Client: My target is a CENP-V/GFA domain-containing protein from Rhodobacterales: MALDGYCLCGACRYEIDDDAVDWQALCVCESCRRASGAPVVGWMGVARDGFRWTGDEPGRFASSPGVMRSFCPTCGTPLTFSTDKREHQIDVLAATLSDPAVFRPERVDFADEALDWHGLHISLPPSS

My starting nanobody is: EVQLVESGGGLVQAGGSLRLSCVASGIIIRLYDIAWYRQPPGNERDWVATIGVRRLYYADSVKGRFTVSRDNAKNTLYLQMNSLEPEDTATYYCWDYLREIWGQGTLVTVSS

Co-folded model of the target and the binder:
Amino acid sequence: MALDGYCLCGACRYEIDDDAVDWQALCVCESCRRASGAPVVGWMGVARDGFRWTGDEPGRFASSPGVMRSFCPTCGTPLTFSTDKREHQIDVLAATLSDPAVFRPERVDFADEALDWHGLHISLPPSS
Amino acid sequence: EVQLVESGGGLVQAGGSLRLSCVASGIIIRLYDIAWYRQPPGNERDWVATIGVRRLYYADSVKGRFTVSRDNAKNTLYLQMNSLEPEDTATYYCWDYLREIWGQGTLVTVSS
Repeated sequence: MALDGYCLCGACRYEIDDDAVDWQALCVCESCRRASGAPVVGWMGVARDGFRWTGDEPGRFASSPGVMRSFCPTCGTPLTFSTDKREHQIDVLAATLSDPAVFRPERVDFADEALDWHGLHISLPPSS
Repeated sequence: EVQLVESGGGLVQAGGSLRLSCVASGIIIRLYDIAWYRQPPGNERDWVATIGVRRLYYADSVKGRFTVSRDNAKNTLYLQMNSLEPEDTATYYCWDYLREIWGQGTLVTVSS
């Protein structure tokens, strides 16, 4: 079954082919917090050849050399991350899935950067 | 500390085969993308292949000739190189994207 997702206002939409999701992780690093405004975000690493935009074109921001972040220019929802060091993949924010309950994170990246005030219990292996 | 240690390089005749190993420590290899890169003499590092958590990715120049695999019990990544050509001559590195950590490299020389 293909997955799909969209921004808050619905203008930016995407589809992900069946079997294109490679990895699923939570990230608590500072960059992800600043990019999203959230203390924890969920990412899916998706094979680029299985990802497509199906709605309006997203806005794009080059946040550092070789890194591109996409977002809805209308409502501001962040959507994807990509890097020239992994040209075969695009990372998709799992909370923007139309059915986010399918997300099954397997690890927590940068666990030592976690904030302690949010009260969330995370019982996944750290990126040791 | 995370470490990646490559081995298995050497001299091989064109048309031959070679298997490289990348032993990881300080990281659970099955949870992360690990890549093979190569640096031909006097050139920049080029991406060769990536083993993802569920998918394999190959550069066009090596598809059908190279196979990446892993042994989770040994925490080791492999690169099987078949039908080698002189253009495959390079130092081969494994690389952890998330932590931006390289191994020391292993030299492969393909003679004609």

Where do they meet?

Consultant: CDR2 lies along target D22 and W23 and reaches H88 and Q89. CDR1 meets target R107, while CDR3 covers target K85, R86, D109 and F110. Numbering is sequential along each chain. All structures and binding effects here are computed, not measured.

Client: The first mutant has Y to E at position 32 and R to T at 99. Y32 rests against target R107; R99 has no steady partner.

Consultant: It is predicted to bind worse. Neither new residue holds the target, and hydrogen bonds to target R107 and Q89 disappear, so the ring may support CDR1. The starting design remains our template.

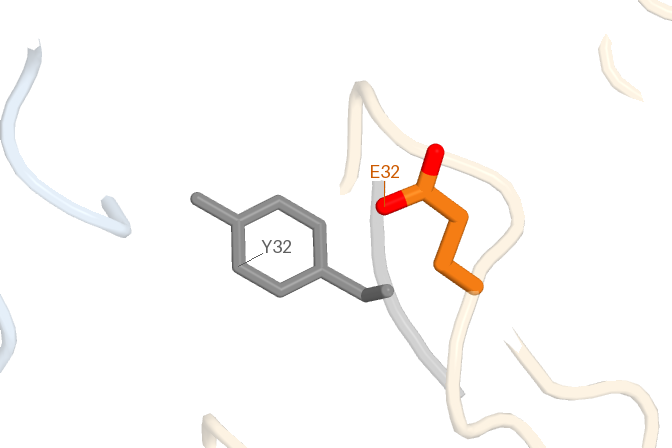
Y to E at 32, old side chain gray and new orange, with no target residue (otherwise blue) close enough to draw. Here and below, any dashes link polar atoms that lie close in one sampled model; the text goes by what most predictions agree on, which may be fewer bonds.

Client: What about V to N at 53, L to A at 98 and R to T at 99? V53 contacts target D22 and W23; L98 contacts target D109 and F110.

Consultant: A far weaker binder is expected. No reliable pose emerges, so lost hydrophobic contact is only a guess.

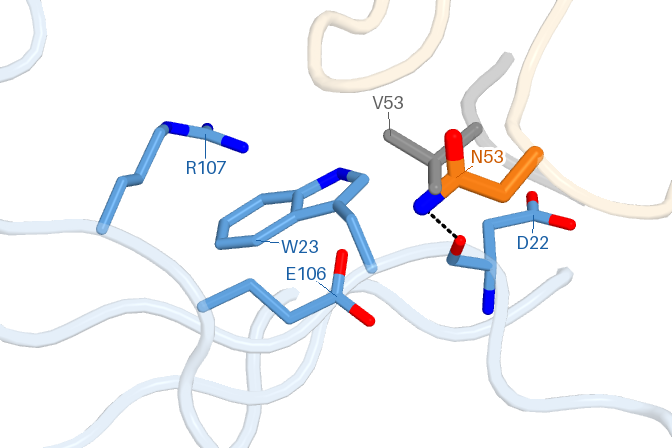
V to N at 53, near target D22 and W23.

Client: And D to N at 33, Y to E at 97 and E to D at 100? D33 hydrogen-bonds target Q89 near D22, Y97 touches target T83, K85 and R86, and E100 lacks steady contacts.

Consultant: These mutations are predicted to boost binding, and they enter the template. N33 keeps the hydrogen bond, E97 forms a salt bridge with target R86, and D100 grazes target K85. Charge pairing and less repulsion from target D22 may both help.

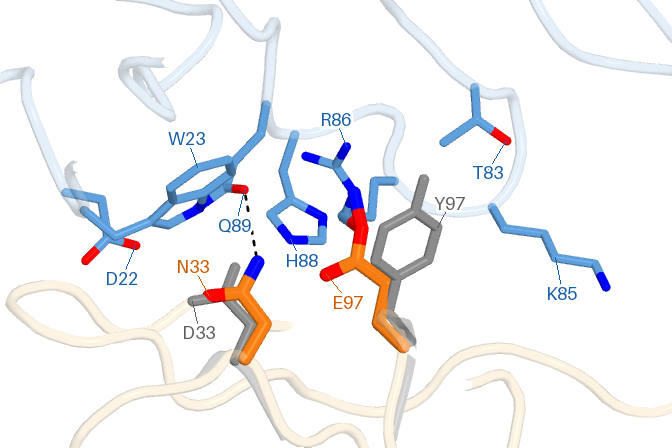
D to N at 33 and Y to E at 97, near target D22, R86 and Q89.

Client: Next is E to W at 97, beside target R86, with L to Q at 98, against target D109 and F110.

Consultant: This mutant is expected to be a weaker binder. W97 touches target W23 and R86, and Q98 hydrogen-bonds target D109, but these gains may not repay the lost salt bridge.

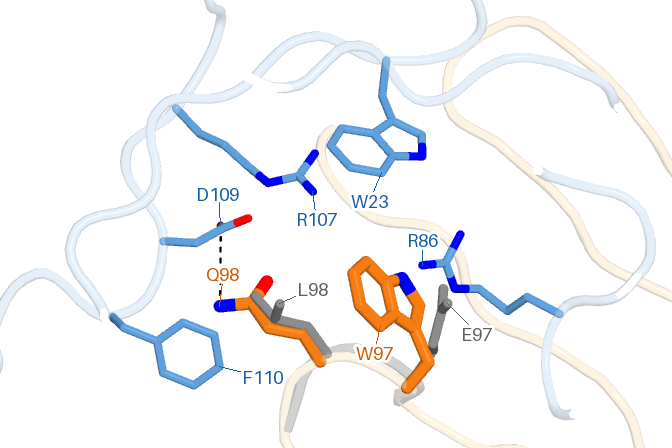
E to W at 97 and L to Q at 98, near target W23, R86 and D109.

Client: How about G to P at 52, which skims target D22, and L to P at 98, beside target F110?

Consultant: They are predicted to diminish binding sharply. There is no dependable pose to interpret, though proline could distort either loop.

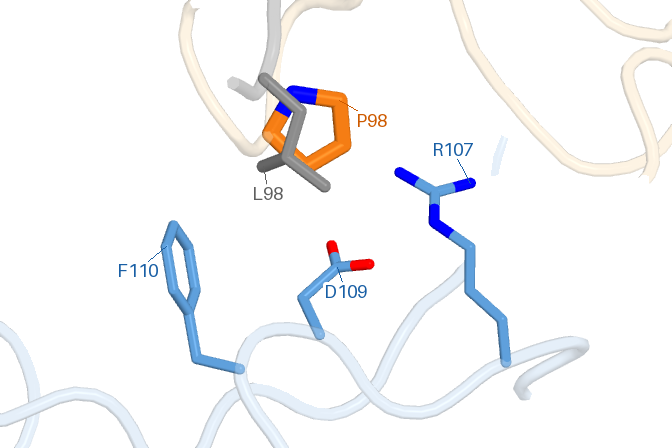
L to P at 98, near target D109 and F110.

Client: And G to N at 52 with Y to S at 57? Y57 hydrogen-bonds target D22 and Q89 and lies against A47 and H88.

Consultant: The pair is predicted to bind far worse, and its placement is uncertain. Crowding at 52 or losing the tyrosine could be responsible.

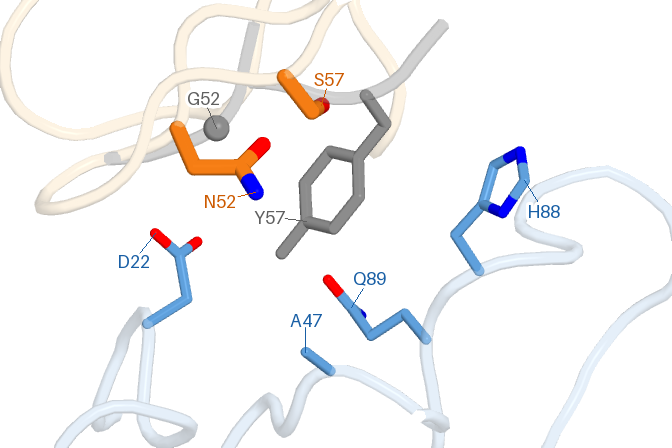
G to N at 52 and Y to S at 57, near target D22, H88 and Q89.

Client: What of I to L at 34 and R to L at 55? I34 has no steady partner; R55 forms salt bridges with target D19 and D49.

Consultant: This is expected to be a stronger binder and becomes the template. L55 loses those bridges but nestles against target A20 and D22, keeping its backbone hydrogen bond. Binder W95 now touches target R86, and binder D100 pairs with target K85. These gains may explain it, though neither mutation is tested alone.

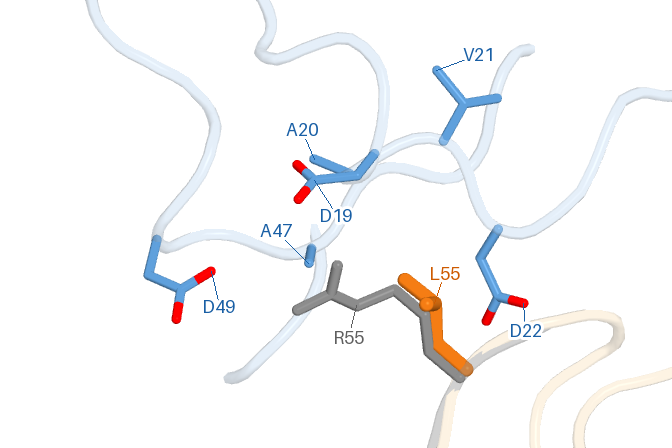
R to L at 55, near target D19, A20, D22 and D49.

Client: Now N to L at 33, Y to L at 57 and L to F at 98? N33 and Y57 hydrogen-bond target Q89; L98 meets target F110.

Consultant: Much worse binding is predicted, without a trustworthy pose. Leucine side chains cannot make those hydrogen bonds, which may contribute.

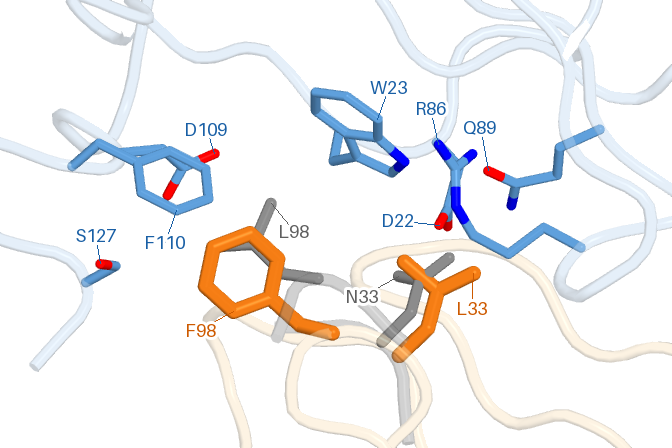
N to L at 33 and L to F at 98, near target Q89 and F110.

Client: Suppose L to F at 98 comes with Y to L at 32, the neighbor of target R107?

Consultant: That is predicted to diminish binding. L32 still touches target R107, but F98 leaves target D109 and F110 for W23 and R107, perhaps fitting leucine's place poorly.

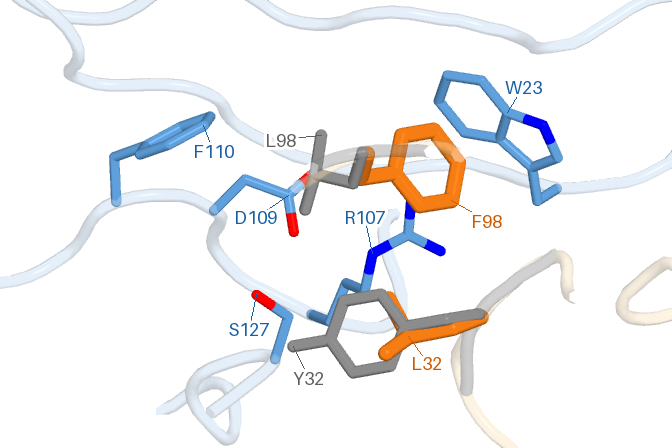
Y to L at 32 and L to F at 98, near target W23, R107 and F110.

Client: What about L to A at 55 and Y to G at 57? Between them, they cover target A20, D22, A47, H88 and Q89.

Consultant: This mutant is expected to be a much weaker binder. A55 loses target A20, G57 makes no lasting contact, and binder W47 leaves target H88. The smaller residues probably leave this surface underfilled.

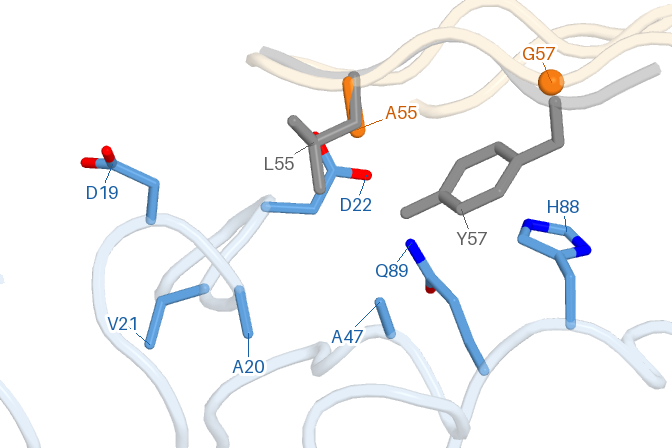
L to A at 55 and Y to G at 57, near target A20, D22 and H88.

Client: And Y to N at 57, bonded to target D22 and Q89, with E to Y at 97, paired with target R86?

Consultant: Binding is predicted to diminish greatly. N57 retains only target H88, while Y97 touches target K85 and R86 without a salt bridge. Both losses plausibly matter.

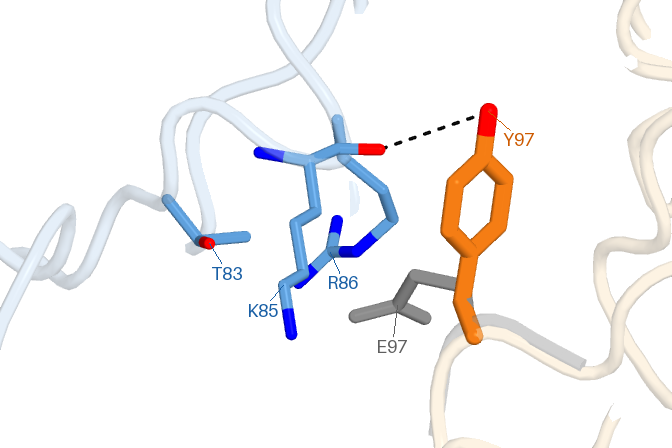
E to Y at 97, near target K85 and R86.

Client: How about N to M at 33 and Y to L at 57, both hydrogen-bond partners of target Q89?

Consultant: It is predicted to bind far worse. M33 leans on target R86 and Q89, and L57 on target H88, but nonpolar contact seems a poor substitute for the hydrogen bonds.

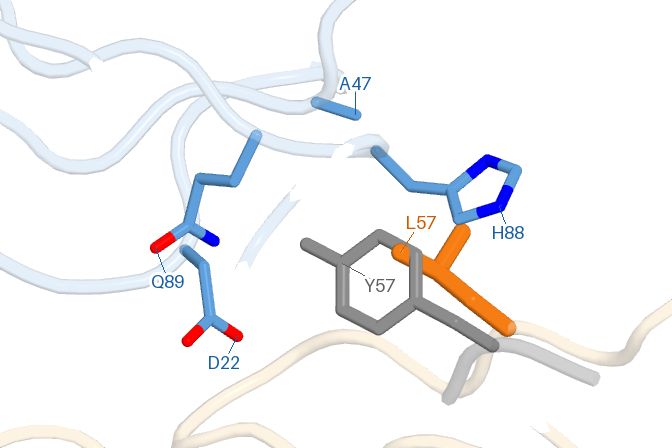
Y to L at 57, near target D22, H88 and Q89.

Client: Next, R to A at 30, L to R at 31 and L to H at 98? R30 lacks steady contacts, L31's backbone bonds to target R107, and L98 meets target D109 and F110.

Consultant: A weaker binder is expected. Those contacts persist, while R31 adds target P125 and H98 adds target S127, so the contacts don't explain it.

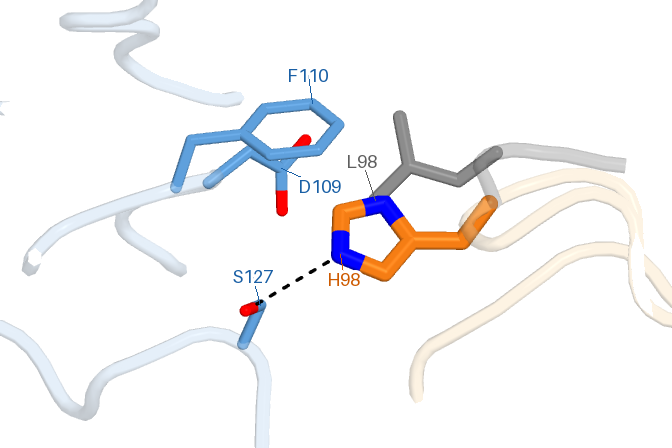
L to H at 98, near target D109, F110 and S127.

Client: And L to M at 31, beside target R107, with L to I at 56, which has no steady partner?

Consultant: This mutant is predicted to bind better and becomes the template. M31 keeps the backbone hydrogen bond and I56 remains unengaged, leaving the reason unclear.

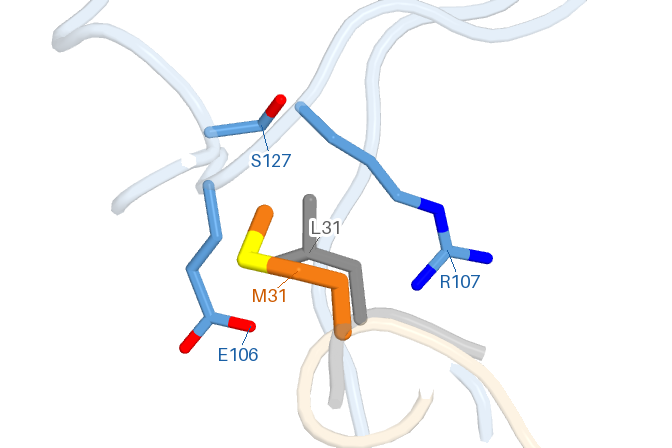
L to M at 31, near target E106 and R107.

Client: What of Y to R at 32 and V to P at 53? Y32 touches target R107; V53's backbone hydrogen-bonds target D22.

Consultant: They are predicted to diminish binding severely. R32 bonds to target S127's backbone instead, and P53 keeps target W23 but loses D22. Proline's missing amide hydrogen and repulsion from target R107 are plausible causes.

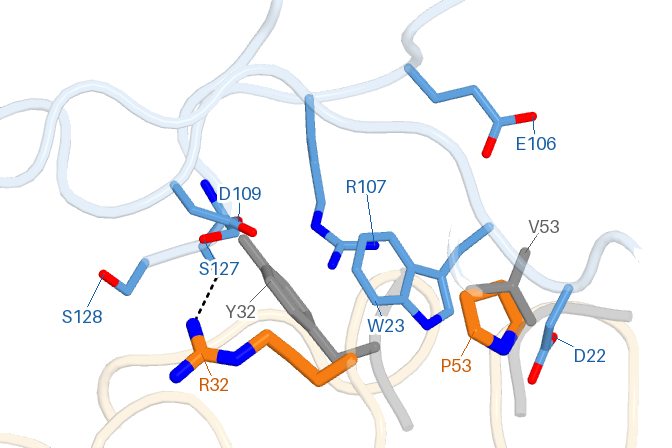
Y to R at 32 and V to P at 53, near target D22, W23, R107 and S127.

Client: And N to R at 33, which now hydrogen-bonds target D22, with L to S at 98, against target D109 and F110?

Consultant: That is expected to be a far weaker binder. R33 forms a salt bridge with target D22 but approaches positive R86, while S98 loses contact. Repulsion and lost packing may outweigh the bridge.

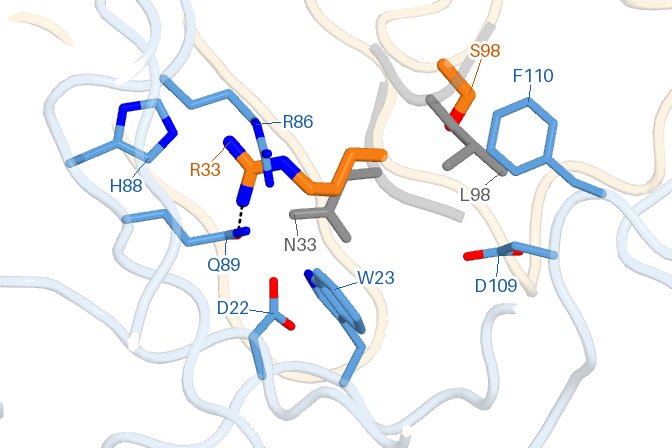
N to R at 33 and L to S at 98, near target D22, R86 and F110.

Client: Which design is best overall?

Consultant: The current template, carrying M31, N33, L34, L55, I56, E97 and D100, is predicted to bind far better than the start: EVQLVESGGGLVQAGGSLRLSCVASGIIIRMYNLAWYRQPPGNERDWVATIGVRLIYYADSVKGRFTVSRDNAKNTLYLQMNSLEPEDTATYYCWDELRDIWGQGTLVTVSS

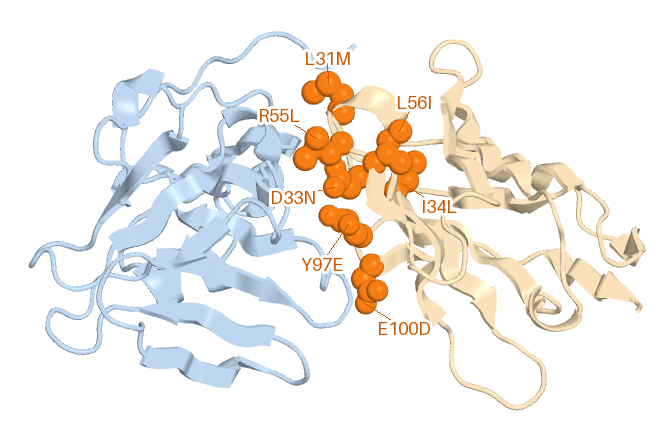
The final complex, target pale blue and binder pale orange, with mutated side chains as orange spheres.

Client: So what does this target want?

Consultant: The predictions favor a CDR2 whose backbone at 53 to 55 hydrogen-bonds target D22, with leucine at 55 and tyrosine at 57 spanning target D22, A47, H88 and Q89. In CDR1, they favor tyrosine at 32 against target R107 and a small, neutral, polar residue at 33. In CDR3, they favor acids at 97 and 100 facing target R86 and K85, and leucine at 98 against target D109 and F110.

They disfavor prolines in these loops, bulky or nonpolar residues at 33, and every tested replacement of binder Y32, V53, Y57 or L98. Since the mutations always come in groups, each single-position preference remains an inference.